Q: The target is a helix-turn-helix transcriptional regulator from the Rhizobium/Agrobacterium group.

Target sequence: MDFSPGSFRAARALLGKSQEDVAVTCGVDRRVVARLERVSYPKPTEAAHKVRRYYVNEGLEFLDANQKAGAGVRWKTGGQEDYFRRRQVNAARVLVDLSQTQLAKKLGVVRSVVTKYESGAVKTPDPSFIEHAVRILETEGAVFLPDTAMKGPGVRYGKLRTAEISS

Starting binder: MKEKEEKEEKNKKEIFKLLGKYYLLLQSGKKVTDSDIEELERALNNLPKSESNKWAYEDAEWILRFLRKRKKKQ

Predicted structure:
Amino acid sequence: MDFSPGSFRAARALLGKSQEDVAVTCGVDRRVVARLERVSYPKPTEAAHKVRRYYVNEGLEFLDANQKAGAGVRWKTGGQEDYFRRRQVNAARVLVDLSQTQLAKKLGVVRSVVTKYESGAVKTPDPSFIEHAVRILETEGAVFLPDTAMKGPGVRYGKLRTAEISS
Amino acid sequence: MKEKEEKEEKNKKEIFKLLGKYYLLLQSGKKVTDSDIEELERALNNLPKSESNKWAYEDAEWILRFLRKRKKKQ
């Protein structure tokens, strides 16, 4: 079982927690959480397993890469509230390793527009802005997993990596 | 641009307008009516299922699920 750094970034974004919040709750050094989000380890430590189990216990399900799609994470059960896709867009952005500034540049807006959207400071964001952000993140390699009756929303890598390699 | 594609984009923009309306309704905690649900259902029925309309469909179905859930509880 390989620990995908993108999946750990996305898991934390879905929960809306800081690295410090996760580290304190898990009883691990914050650097354990940070490393999980930057580096893939073939043999995870016990501290790394604690962090993964914390996300699972919070209701997340890690998705293994397969022939059809890459690694990712989603809510295990349906009916999760994520008004205006704030958490899912944040999760997709960090999955594909874009900063808020980098996403804002691709959208043609200033950074604070992305920051305020993701934080919930904008009470009624423009749905067209949300769709534009989603489509940019899909182009960057994120797959948006919808909320359903059985499984909750999430994100995973798509097949775009194969197309990028061949070009 | 084909007439069909222009009509689909116009229908898509109308759905986005309704998504904004119903996101706000859900945040407010106000009562949901059958008319609210029917309005969004009708708009969605006018939009063909396709890759280009995927996110409009998913957002609308997500909001419909919450509208129906809220109405059932009230």

A: All structures and outcomes here are computed rather than measured, with each effect judged by comparing how a model rates the predicted interfaces.

Q: The first candidate swaps a residue in the binder's first helix, Y23L. The tyrosine rests against target Y83 and F84. What happens?

A: Predicted binding is weaker, and the model cannot place the binder confidently. Leucine may fit that aromatic pair poorly. The starting design remains the current lead.

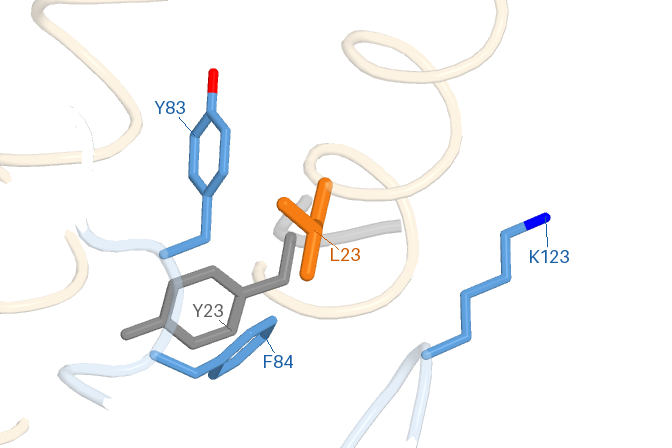
Y23L near target Y83, F84 and K123, with the old side chain gray, the new one orange and target residues blue. In every panel, a dashed line is a polar contact in that particular model; only those that persist from model to model count as bonds in the text.

Q: What about D59Y with W62K, in the third helix? Binder D59 forms a salt bridge with target R85, while W62 contacts target D82, R85, D147 and P153.

A: The pair is expected to hurt. No reliable pose emerges, so neither swap can be singled out.

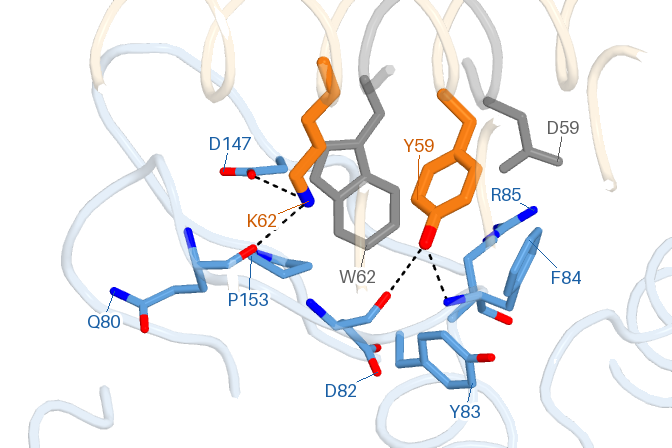
D59Y and W62K among target residues including D82, R85, D147 and P153.

Q: Binder F16 lies against target P127 and E131, and binder Q27 against target F84. How do F16M and Q27L fare together?

A: This candidate is less likely to bind, by the model. Its placement is uncertain, leaving no contacts to explain why.

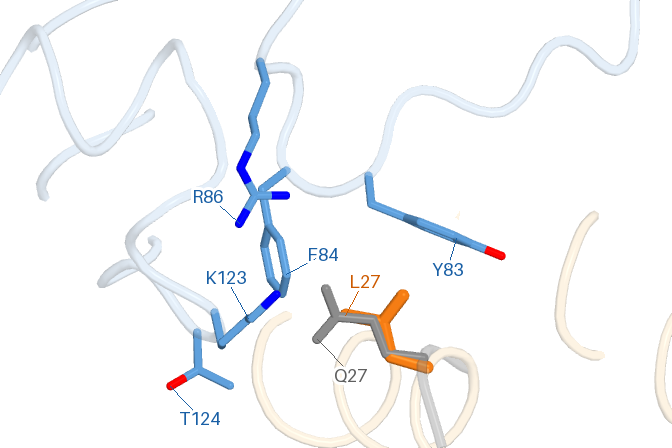
Q27L laid onto the earlier design's pose, near target Y83, F84 and R86.

Q: And K12L with G20Q? Binder K12 has a salt bridge to target E131 but sits near positive R135; G20 only grazes target P127.

A: Predicted binding is essentially unchanged, so neither is kept. L12 has no steady partner, Q20 brushes target F84 and T124, and binder W55 gains a hydrogen bond to E131. Gains and losses may cancel.

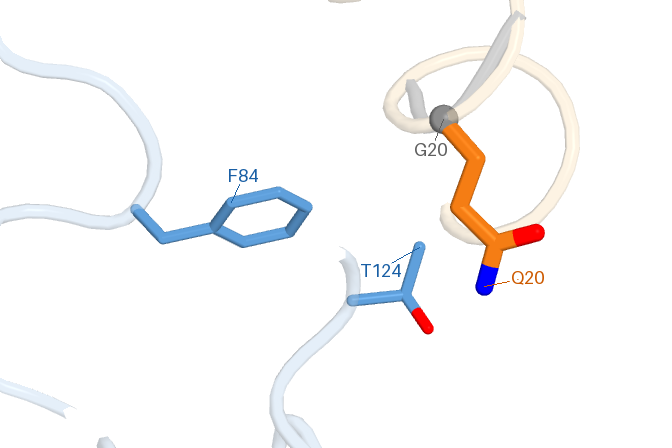
G20Q beside target F84 and T124, with the old binder laid onto the new pose.

Q: Next come W55F and W62S. Binder W55 touches target R85, V134, R135, E138 and F144, and W62 covers the patch around target D147. What follows?

A: Predicted binding is far stronger, making this the current lead. F55 nestles against target R85, I130, E131 and V134, while S62 hydrogen-bonds to D147. The smaller ring may fit the target helix better, and a hydroxyl suits aspartate, but the two effects cannot be separated.

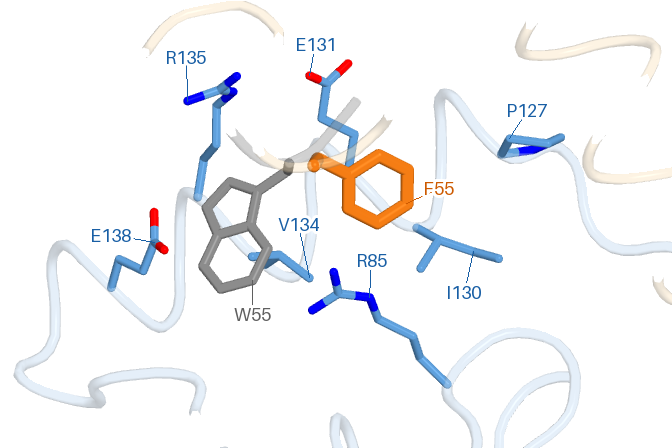
W55F among target residues including R85, I130, E131 and V134.

Q: On that design, what does K12H do? The lysine still pairs with target E131.

A: It is predicted to bind far worse. Histidine hardly reaches E131, and binder F16 and L26 lose touch with target S128 and Y83, respectively. A shorter, mostly neutral side chain probably cannot sustain the salt bridge.

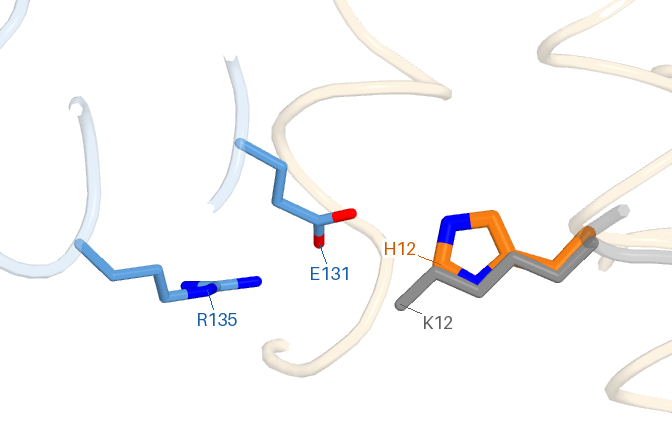
K12H beside target E131 and R135.

Q: Binder L24 leans on target T124, and D59 lies along target R85, pairing with its charge. What of L24R plus D59N?

A: Predicted binding is greatly reduced. R24 only skims target K123 and T124, and N59 touches R85 without the salt bridge. Binder F66 gains contact with target Y83, but binder S52 loses its backbone hydrogen bond to target R135. Arginine may be unwelcome near positive K123, though either swap could be responsible.

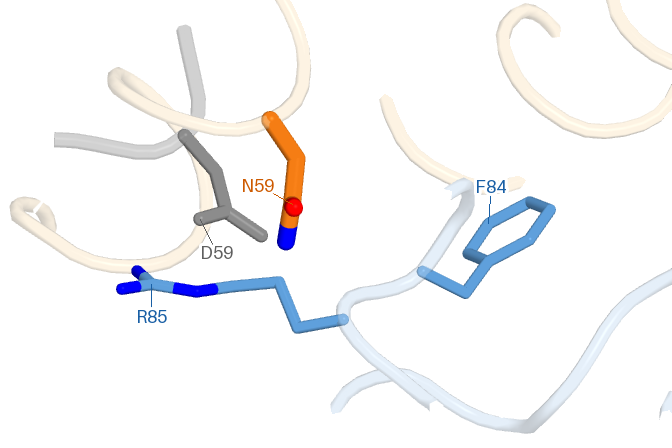
D59N beside target F84 and R85.

Q: Suppose D59H replaces that same R85 partner, along with Q27L? Binder Q27 now contacts target Y83 and hydrogen-bonds to target R86.

A: By the model, this candidate is much less likely to bind. It has no dependable pose, so blaming the loss of either polar interaction is conjecture.

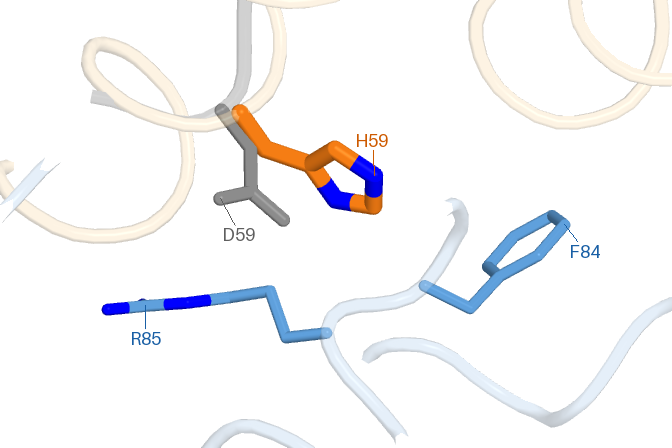
D59H next to target F84 and R85.

Q: Binder G20 makes only faint contact with target F84 and P127. How does G20K do?

A: It is expected to help, and joins the current lead. K20 lies against target P127, which binder F55 now reaches too. Lysine's long hydrocarbon stem plausibly covers surface that glycine leaves open.

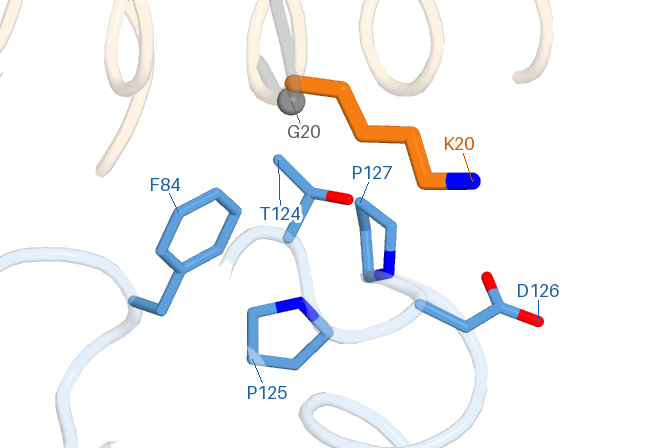
G20K near target F84 and the stretch from T124 to P127.

Q: What about F16L, where the binder's ring meets target P127, S128 and E131?

A: Predicted binding stays about level, and F16 is retained. Leucine keeps only the P127 contact, while binder E51 comes near the like charge of target E138. Covering the proline may be this position's main job.

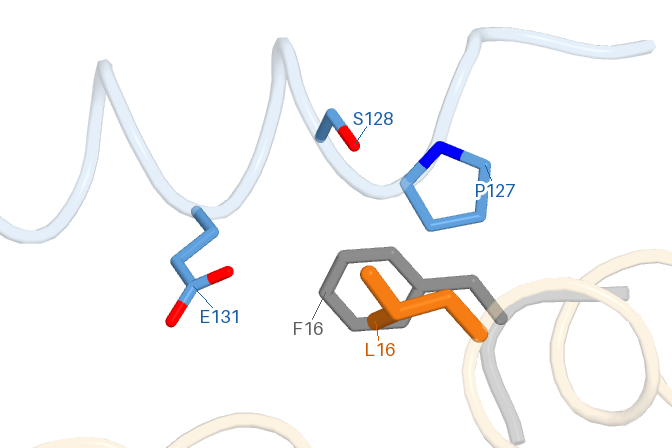
F16L against target P127, S128 and E131.

Q: With K20 in place, how does K12H fare at the salt bridge to target E131?

A: Once again, predicted binding is far weaker. H12 scarcely meets E131, binder F16 loses target S128, and F55 loses target P127. A new salt bridge from binder K54 to target E138 apparently cannot compensate.

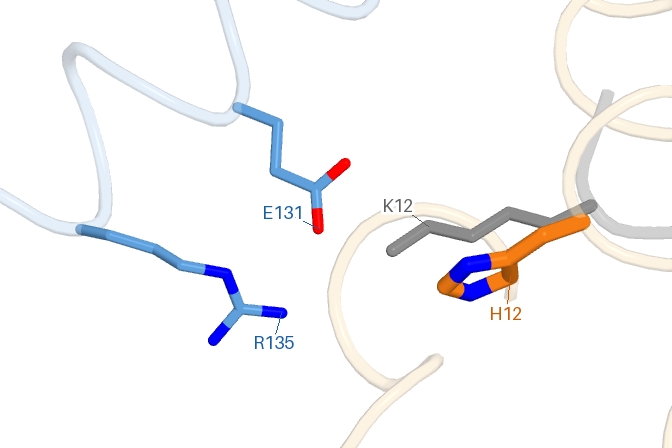
K12H with target E131 and R135.

Q: Now F55Y with F66I? Binder F55 sits among target R85, P127, I130, E131 and V134, and F66 against target G79 and E81.

A: Together they are predicted to bind worse. Y55 hydrogen-bonds to target E138 and touches R135 but leaves P127, I130 and E131. I66 keeps only E81, and binder D59 fits less closely against R85. The hydroxyl may draw the ring off its hydrophobic seat, though I66 could also contribute.

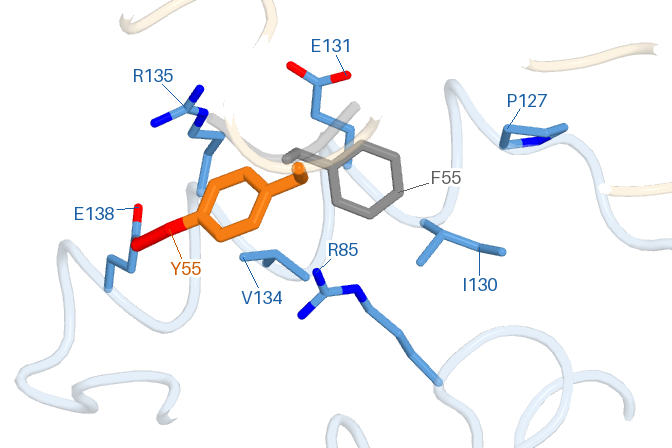
F55Y amid target residues including P127, I130, V134 and E138.

Q: Binder S52, in a loop, lightly brushes target E131 and R135. Does S52K matter?

A: It makes little predicted difference and is not carried forward. K52 forms a backbone hydrogen bond to R135, and binder F66 picks up target Q80. Such a bond needs no particular side chain, which may explain the tolerance.

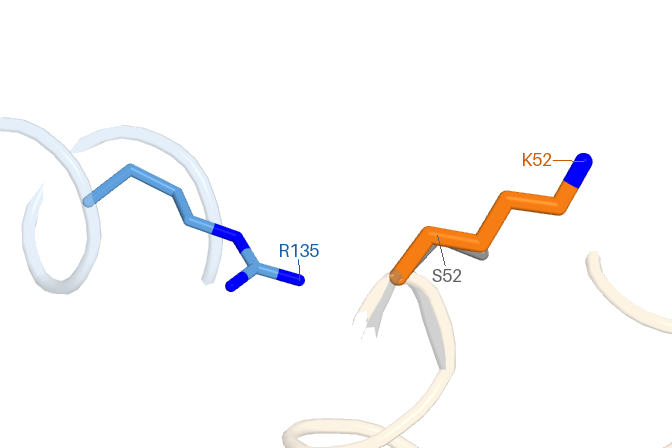
S52K beside target R135.

Q: And E58K? This binder glutamate forms a salt bridge with target R85 and touches target P146.

A: The swap is expected to hurt badly. K58 makes only glancing contact with R85, probably because the charges repel. The loss comes despite new salt bridges from binder K54 and R70 to target E138 and E81, respectively.

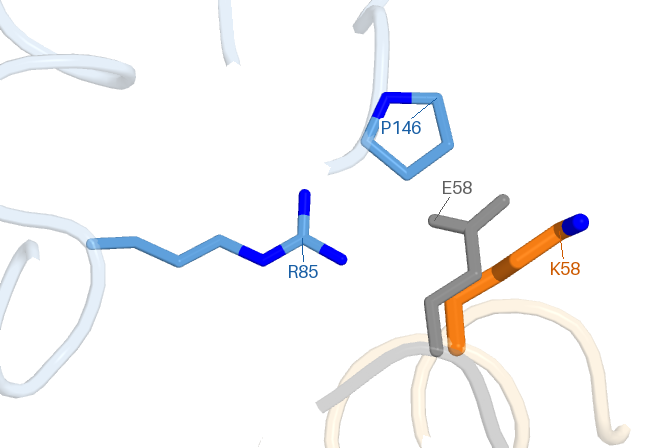
E58K near target R85 and P146.

Q: Binder Q27 rests on target Y83, which binder R70 just grazes. What do Q27W and R70L give?

A: A candidate far less likely to bind, by the model. No trustworthy placement is found. Tryptophan might be too bulky here, but there are no contacts to confirm that or to clear R70L.

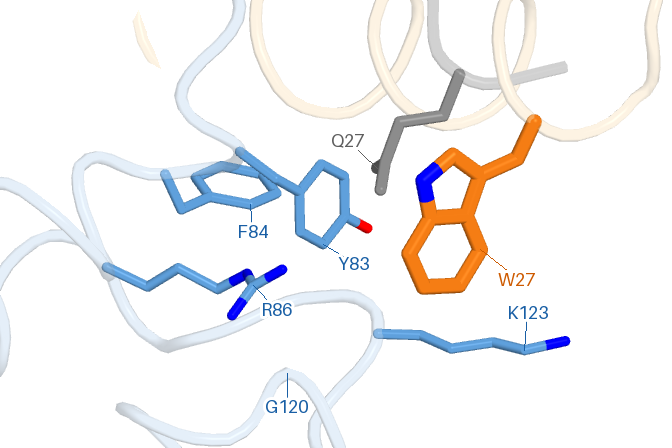
Q27W near target residues including Y83, F84, R86 and K123.

Q: What does D59S do alone, given the aspartate's close contact and salt bridge with target R85?

A: Predicted binding is improved, and this becomes the current lead. S59 hydrogen-bonds to R85, as does the backbone of binder F55, and F66 gains target Q80. Binder E58 also loses its salt bridge to R85, so a small hydrogen-bonding partner may suit that arginine better than charge pairing does.

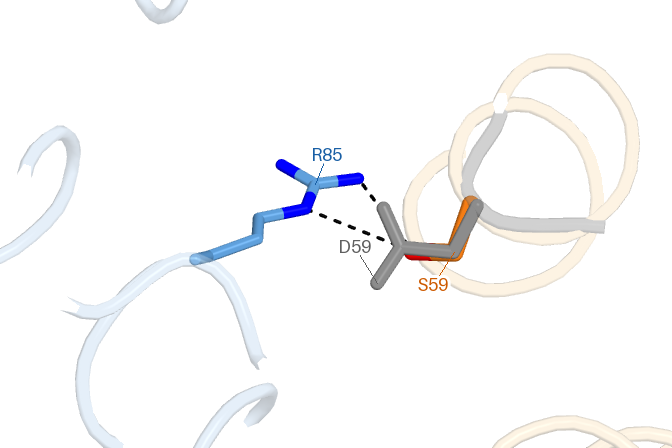
D59S beside target R85.

Q: How about Y23G with F66H? Binder Y23 lies against target Y83 and F84, and F66 along target G79, Q80 and E81.

A: This candidate is predicted to bind better, and both swaps are kept. G23 hardly touches the aromatic pair, while H66 contacts G79 and Y83 and hydrogen-bonds to the Q80 backbone. Binder Q27 gains contact with F84 and hydrogen bonds to target R86 and the K123 backbone, although binder S52 and F55 lose their backbone bonds. Glycine may open room that leucine does not, or histidine may supply the gain.

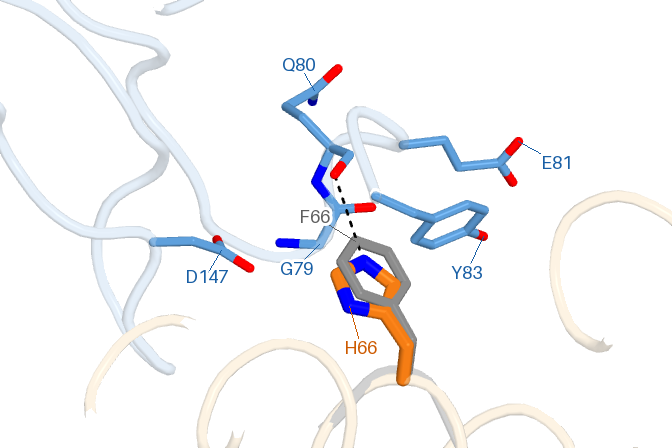
F66H among target G79, Q80, E81, Y83 and D147.

Q: Which design is best overall?

A: The one carrying G20K, Y23G, W55F, D59S, W62S and F66H. Its predicted binding is far stronger than the starting design's, and its interface is modelled with confidence.

Final binder: MKEKEEKEEKNKKEIFKLLKKYGLLLQSGKKVTDSDIEELERALNNLPKSESNKFAYESAESILRHLRKRKKKQ

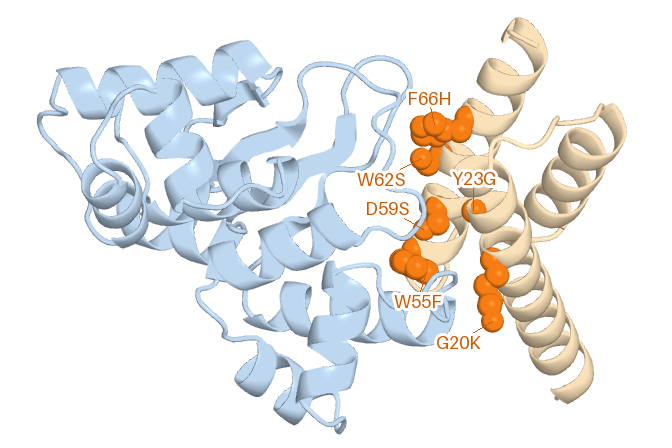
The whole final complex, with the target pale blue, the binder pale orange and side chains that differ from the start as orange spheres.

Q: What does this target want from a binder?

A: On the binder's first helix, the predictions favor lysine at 12 to pair with target E131, and nonpolar cover for target P127 from phenylalanine or leucine at 16 and a lysine stem at 20. Binder L24 rests on target T124, while glutamine at 27 both meets target Y83 and F84 and offers hydrogen bonds.

On the third helix, they favor phenylalanine at 55 against target P127, I130 and V134, glutamate over lysine at 58, and small hydroxyl side chains at 59 and 62 for target R85 and D147. Binder R65 and H66 hydrogen-bond to the backbone of target loops. The evidence for F55 with S62, and for G23 with H66, comes from paired swaps.

The predictions disfavor histidine at 12, leucine at 23 and a positive charge at 58. Less certainly, because they come with other swaps, they also argue against hydrophobic replacements at 27, arginine at 24, tyrosine at 55 and rings at 59.